Engineer: The target is the ribosomal processing cysteine protease Prp from Bacillota.

Target sequence: MISVAITKRNNQYYSILFDGHAGYDDAGYDIVCSAVSVLVLNTINSIEKFTDDAMTTEFVEEDGHIFTTFPESLSEKSQVLLDAMLLGLEEIQKQYGDEYISLLYKEV

Starting nanobody, numbered sequentially along the chain: DVQLQESGGGLVQAGGSLRLSCAASGSISDIILIGWWRQAPGKEREFVARIILGENIFLADSVKGRFTISIDSAENTLALQMNRLKPEDTAVYYCFAVEESPYWGQGTQVTVSS

A model of the two together, with the target as the first chain:
Amino acid sequence: MISVAITKRNNQYYSILFDGHAGYDDAGYDIVCSAVSVLVLNTINSIEKFTDDAMTTEFVEEDGHIFTTFPESLSEKSQVLLDAMLLGLEEIQKQYGDEYISLLYKEV
Amino acid sequence: DVQLQESGGGLVQAGGSLRLSCAASGSISDIILIGWWRQAPGKEREFVARIILGENIFLADSVKGRFTISIDSAENTLALQMNRLKPEDTAVYYCFAVEESPYWGQGTQVTVSS
Repeated sequence: MISVAITKRNNQYYSILFDGHAGYDDAGYDIVCSAVSVLVLNTINSIEKFTDDAMTTEFVEEDGHIFTTFPESLSEKSQVLLDAMLLGLEEIQKQYGDEYISLLYKEV
Repeated sequence: DVQLQESGGGLVQAGGSLRLSCAASGSISDIILIGWWRQAPGKEREFVARIILGENIFLADSVKGRFTISIDSAENTLALQMNRLKPEDTAVYYCFAVEESPYWGQGTQVTVSS
């Protein structure tokens, strides 16, 4: 199961955790994993390319984790990019089901 | 910053039980992901169990039904209850957490004898 955990602080995006740990050889898992990772990476890269917002991203290759933190206020551009990422992730979950992807939210 | 300290490892016979603990220096409720990974000699580190956002539990297929992961908020510790242990469970067990960045513990040895 792929997990995306999203935290907010003061009603703003604070962190994104992508957890795509290996455990399945199912072709459906590979498709969902690729779709989710592309959405997350494209969003991170777009924020870096098109905004000056503060962002720190760490990759843990052994466990297939991507962890991104936004320590400061986000521009409107970044908020829209993150909202678009969530829209895409929610559509993937709707199409493939909760057994492939878990979306987790928390105010911190 | 989070500092992690494992305890509870040791030698046990096959079919036995052990309980690992991981003490965290920061508030465990602020930790986005906390869990257990293990590394057997000559093998890569592998996932065992994790809790995401304090309540979302995931276990590796190889330990499902035998291992239980939990958080003790009062003691600010993560626990791994390991039942019906097998020799293939022999490994160094690491506590791992993600808060503002990833953190690893030092590891605790678990040895399961036949």

Analyst: All structures and binding outcomes here are computational predictions, and none has been measured.

Engineer: What happens with R50G and L53R, both in the binder's CDR2?

Analyst: In the starting design, our reference, Arg50 forms a salt bridge with the target's Asp19, and Leu53 rests against its Ala5, Leu104 and Lys106. The pair is predicted to be harmful, and no reliable binding pose emerges. Glycine gives up the bridge, while arginine brings a positive charge near Lys106. Either could be responsible.

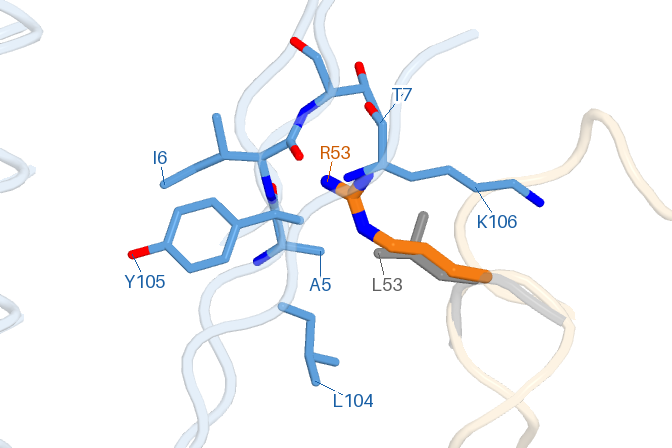
L53R overlaid on the reference pose near Ala5, Leu104 and Lys106, with the old side chain gray, the new one orange and target residues blue. These views use one predicted model apiece and draw its polar contacts as dashes; the text goes by what most predictions agree on, which may be fewer bonds.

Engineer: And R50G with L33I instead?

Analyst: Leu33, in CDR1, lies against the target's Leu17. This combination is also predicted to be harmful, with no dependable pose. Losing the bridge to Asp19 is a plausible common cause, though isoleucine's different branching could contribute.

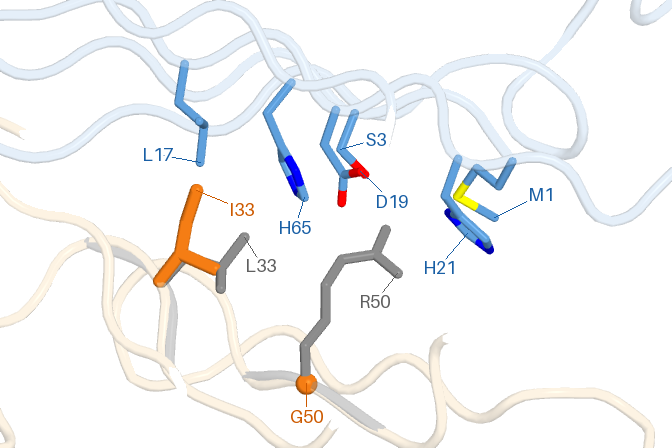
R50G and L33I overlaid on the reference pose near the target's Leu17, Asp19 and His65.

Engineer: What about R50P alone?

Analyst: Arg50 both touches Asp19 and pairs with its charge. Replacing it with proline is predicted to be harmful, and the complex becomes uncertain. Proline offers the carboxylate no hydrogen bond and may also distort the binder's backbone.

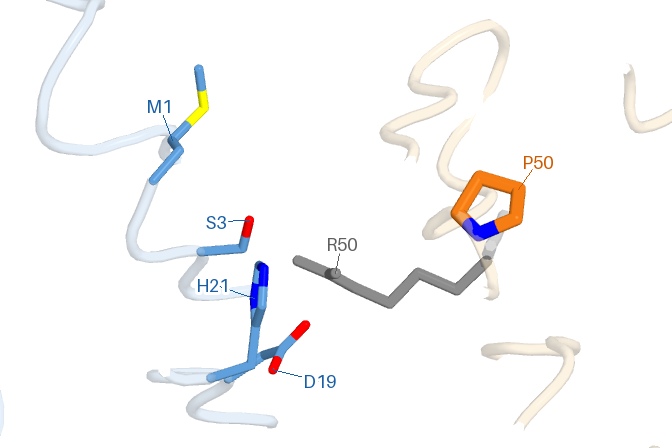
R50P overlaid on the reference pose beside the target's Ser3, Asp19 and His21.

Engineer: How do L53V, N56S and S101E fare together?

Analyst: Leu53 and its CDR2 neighbor Asn56 both contact the target's Leu104, while Ser101 in CDR3 only grazes its Glu58 and Phe67. The prediction is that the trio is harmful. There is no trustworthy pose to inspect, but two shorter side chains might leave Leu104 poorly covered, and the new glutamate might repel Glu58.

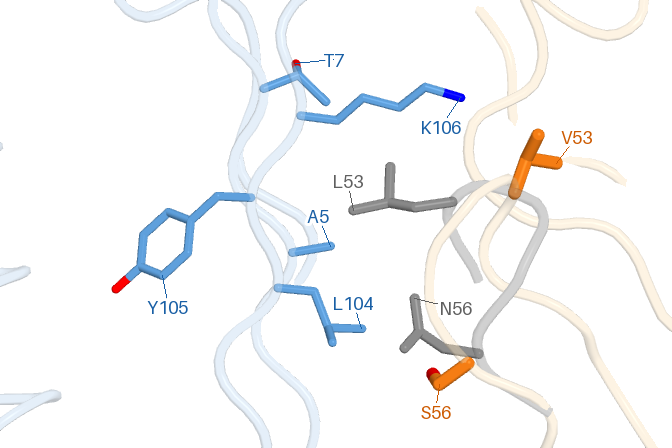
L53V and N56S overlaid on the reference pose near the target's Ala5, Leu104 and Lys106.

Engineer: Suppose the only substitution is R50H.

Analyst: That again removes the arginine paired with the target's Asp19. It is predicted to be harmless, about level with the reference, which stays unchanged. His50 hydrogen bonds to Asp19, although the binder's framework Trp37 loses its hydrogen bond to the target's Asp63. This suggests that a well-placed donor can serve Asp19 without a full salt bridge.

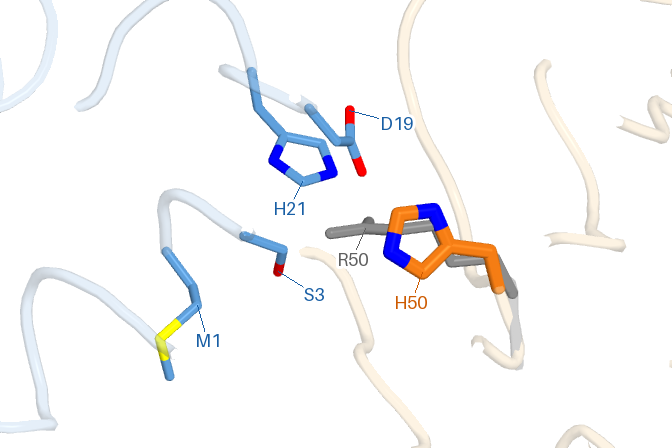
R50H beside the target's Ser3, Asp19 and His21.

Engineer: What do E99D and S101Y do in CDR3?

Analyst: Glu99 brushes the target's Phe67, and Ser101 brushes Glu58 and Phe67. Together the substitutions are predicted to be harmless but bring no gain, so neither is kept. Tyr101 leans on Glu58, Asp99 makes no lasting contact, and the binder's Phe58 reaches the target's Leu104. These CDR3 positions probably sit at a forgiving edge of the interface.

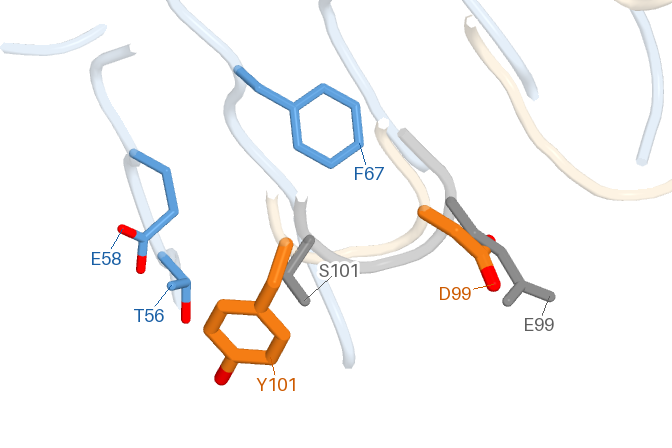
S101Y and E99D near the target's Thr56, Glu58 and Phe67.

Engineer: And L53K with E99W?

Analyst: Leu53 covers the target's Ala5, Leu104 and Lys106, whereas Glu99 has just that glancing contact with Phe67. The design is predicted to be harmful and yields no convincing pose. Lysine seems ill suited to a largely nonpolar patch that already holds a lysine, but the bulky tryptophan cannot be ruled out.

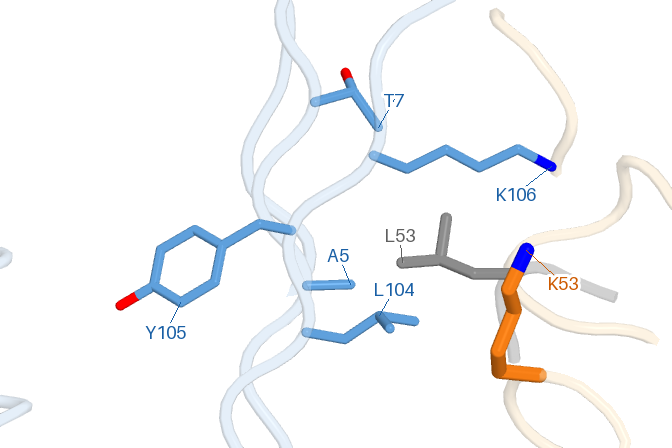
L53K near the target's Ala5, Leu104 and Lys106.

Engineer: What about L53N with F96Q?

Analyst: Leu53 occupies the same patch, and Phe96, at the base of CDR3, lightly touches the target's His65. Making both polar is predicted to be harmful, with no settled pose. Asparagine is probably a poor partner for Ala5 and Leu104, while losing the aromatic ring could affect how CDR3 is supported.

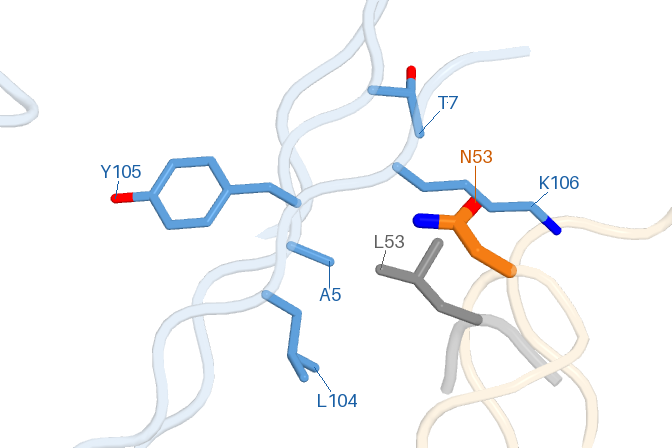
L53N near the target's Ala5, Thr7, Leu104 and Lys106.

Engineer: Now take R50Y, N56I and P102M.

Analyst: Arg50 pairs with the target's Asp19, Asn56 touches its Leu104, and Pro102 in CDR3 sits against its Glu58 and Val60. As a group, these are predicted to be harmful, and the binder cannot be placed reliably. Tyrosine can donate a hydrogen bond but may hold it in the wrong place for Asp19. With three substitutions, that remains a guess.

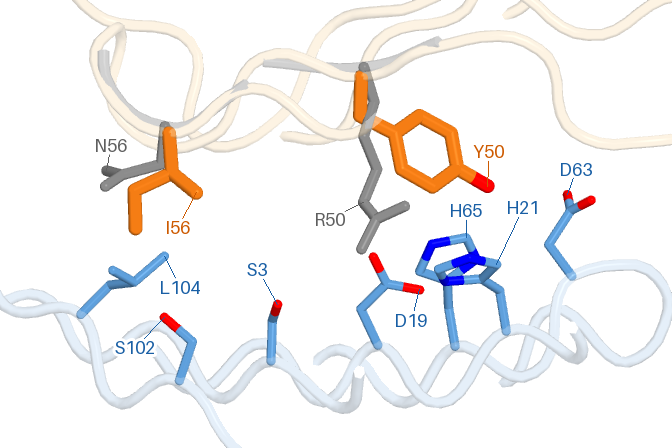
R50Y and N56I overlaid on the reference pose near the target's Ser3, Asp19, Ser102 and Leu104.

Engineer: What does N56E do by itself?

Analyst: Asn56 contacts only the target's Leu104. The substitution is predicted to be helpful, and this design becomes the reference. Glu56 keeps Leu104, reaches Met1, and hydrogen bonds to the target's Ser3 and Ser102. Its longer side chain likely puts a carboxylate within reach of both hydroxyls.

Nearby contacts shift too. The binder's Ile52 gains the target's Leu17 and Asp19, and Phe58 moves from Met1 to His21. Arg50 keeps its salt bridge but fits less closely against Asp19, and Pro102 loses Val60.

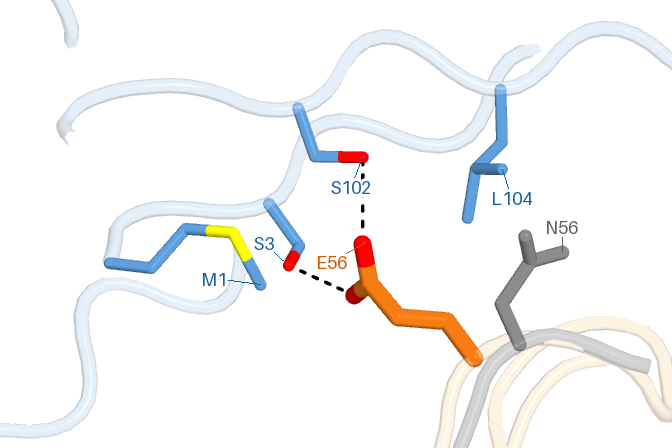
N56E among the target's Met1, Ser3, Ser102 and Leu104.

Engineer: From there, what about S29D, E56D and F58L?

Analyst: Ser29 in CDR1 skims the target's Lys106, Glu56 bonds to the two serines, and Phe58 in CDR2 rests on His21. The set is predicted to be harmless, with no real advance, so the reference stands. Asp56 retains Ser3 and Leu104 but loses Met1 and the target's Ser102. Asp29 and Leu58 make only faint contacts, while the binder's Pro102 regains Val60. The shorter acid seems adequate in this combination.

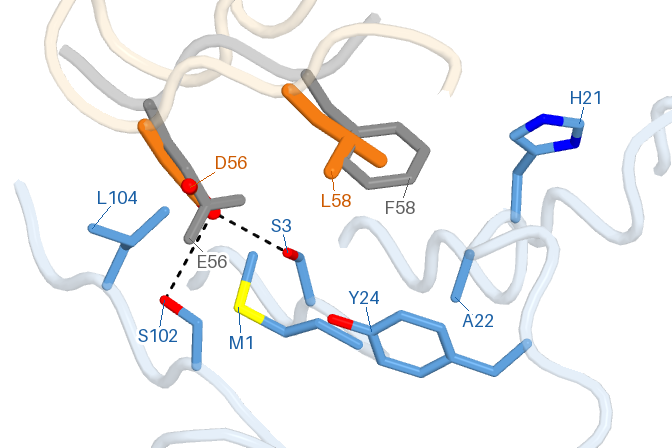
E56D and F58L near the target's Ser3, His21, Ala22 and Leu104.

Engineer: And L53V on its own?

Analyst: Leu53 still lies across the target's Ala5, Leu104 and Lys106. Even this conservative substitution is predicted to be harmful, leaving no credible pose. Valine is nonpolar too, but it is shorter and branches next to the backbone, so the patch appears to need reach as well as hydrophobicity.

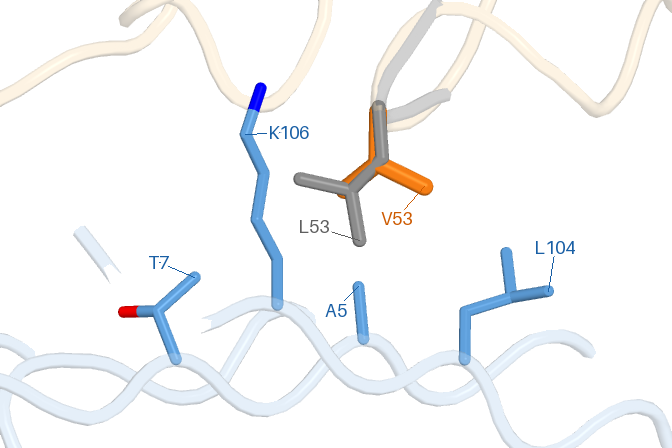
L53V near the target's Ala5, Thr7, Leu104 and Lys106.

Engineer: How about L33S with E56L?

Analyst: In this reference, Leu33 contacts the target's Leu17 and His65, and Glu56 ties together its Ser3 and Ser102. This pair is predicted to be severely harmful, and no well-defined complex results. Serine would cover little of Leu17, and leucine's side chain cannot hydrogen bond to the serines. Both losses are plausible, and their shares are unknown.

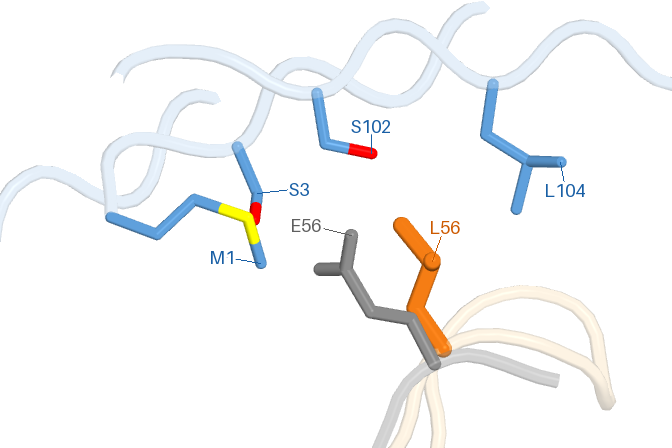
E56L near the target's Met1, Ser3, Ser102 and Leu104.

Engineer: What comes of V98I and P102S in CDR3?

Analyst: Val98 sits on the target's Phe67, and Pro102 on its Glu58. The two are predicted to be strongly helpful, and both enter the reference. Ile98 stays on Phe67, while the binder's Ser102 only grazes Glu58 and Val60, so the contacts do not explain a gain this large. Isoleucine might fill the space better, or removing proline might let the loop settle.

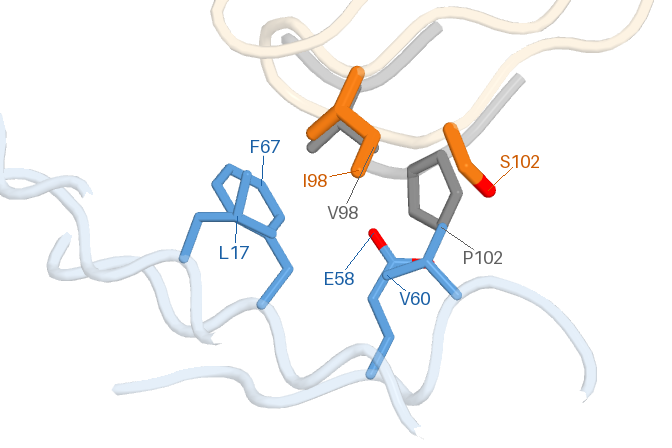
V98I and P102S near the target's Leu17, Glu58, Val60 and Phe67.

Engineer: And E99F with S102G?

Analyst: The binder's Glu99 has marginal contact with the target's Phe67, as its Ser102 does with Glu58 and Val60. The prediction here is harmless: little changes, and neither substitution is carried forward. Phe99 still only brushes Phe67, and Gly102 hydrogen bonds to Glu58 through its backbone. The serine hydroxyl therefore looks dispensable.

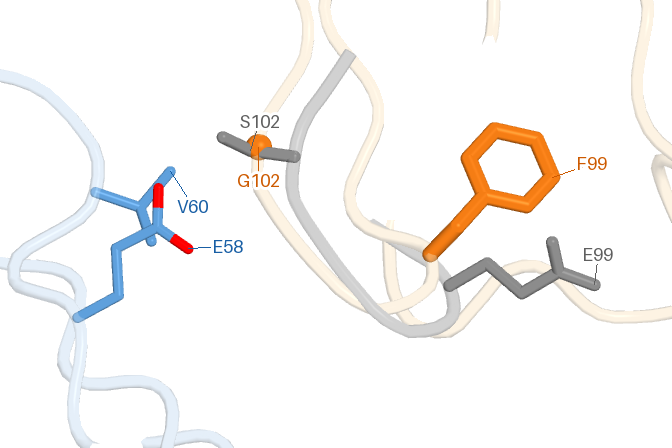
S102G and E99F near the target's Glu58 and Val60.

Engineer: What about L53F, F58N and E100D?

Analyst: Leu53 contacts the target's Ala5, Leu104 and Lys106, Phe58 now rests on its Ala22, and Glu100 in CDR3 skims its Tyr14, Phe67 and Thr69. This combination is predicted to be helpful, and all three pass into the reference. Phe53 keeps leucine's partners and adds Thr7 and Tyr105. Asn58 and Asp100 touch the target only lightly, and Ile52 loses Leu17. A broad ring spanning two target strands is the likeliest reason, though this design does not isolate it.

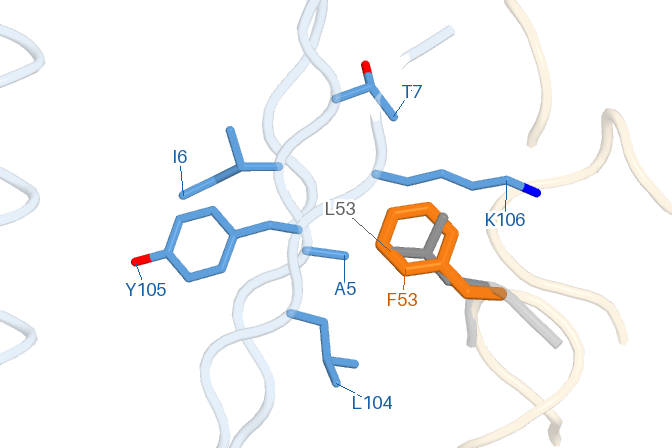
L53F near the target's Ala5, Thr7, Leu104, Tyr105 and Lys106.

Engineer: And F53L with F96H and E99D?

Analyst: Phe53 spans that wider patch, Phe96 now lies against the target's Val60, and Glu99 brushes Phe67. These substitutions are predicted to be very harmful. Leu53 loses Thr7 and Tyr105, His96 leaves Val60 and just grazes His65, and Asp99 remains peripheral. Also lost are the hydrogen bonds from the binder's Arg50 to Ser3 and from Ser101 to Glu58, along with Ile98's contact with Leu17. E99D was part of a harmless pair earlier, so the two lost phenylalanines are the stronger suspects.

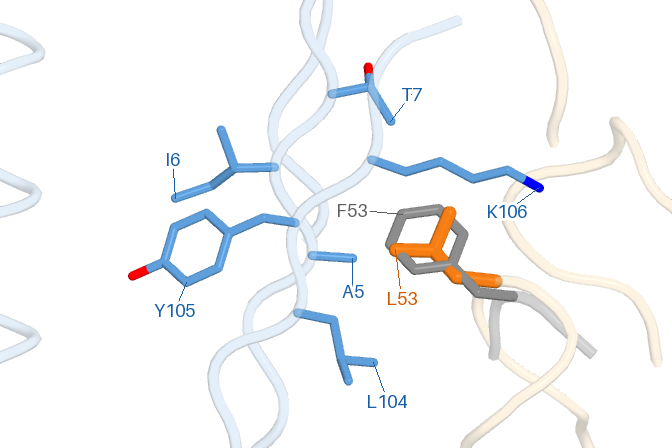
F53L near the target's Ala5, Thr7, Leu104, Tyr105 and Lys106.

Engineer: Which design comes out best overall?

Analyst: The one carrying L53F, N56E, F58N, V98I, E100D and P102S. Its predicted binding is far better than that of the start, and its modelled interface is well defined.

Its sequence is: DVQLQESGGGLVQAGGSLRLSCAASGSISDIILIGWWRQAPGKEREFVARIIFGEEINLADSVKGRFTISIDSAENTLALQMNRLKPEDTAVYYCFAIEDSSYWGQGTQVTVSS

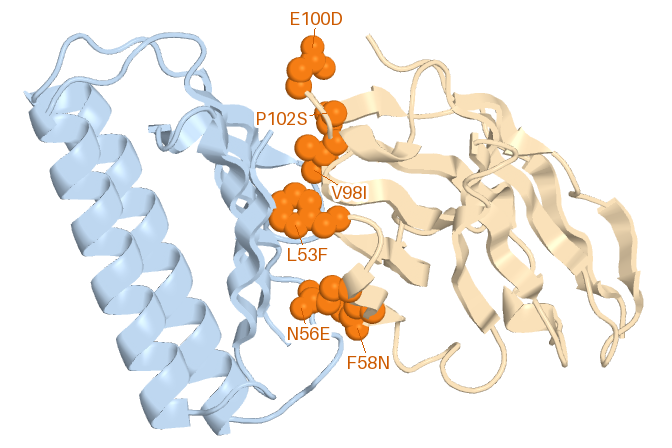
The final complex, with the target pale blue, the binder pale orange and side chains that differ from the start as orange spheres.

Engineer: So what does this target want from a binder?

Analyst: The predictions favor nonpolar coverage of its strands, with a few well-placed polar partners. In CDR2, they favor a large hydrophobic residue at 53, with phenylalanine in the best design, over the target's Ala5, Thr7 and Leu104 through Lys106. Position 50 suits arginine or histidine facing the target's Asp19, and position 56 suits an acid, with glutamate reaching both Ser3 and Ser102 on the target.

The binder's Ile32, Leu33 and Ile98 cover the target's Leu17 and Phe67, Phe96 covers Val60, and framework Trp37 and Phe47 rest on His65 and His21. Small residues at binder positions 101 and 102 can hydrogen bond to the target's Glu58, while 29, 58, 99 and 100 appear more tolerant.

The predictions argue most directly against proline at 50 and valine at 53. With less certainty, since they came with other substitutions, they also disfavor glycine or tyrosine at 50, charged or polar residues at 53, nonpolar residues at 56, and polar replacements for Leu33 or Phe96.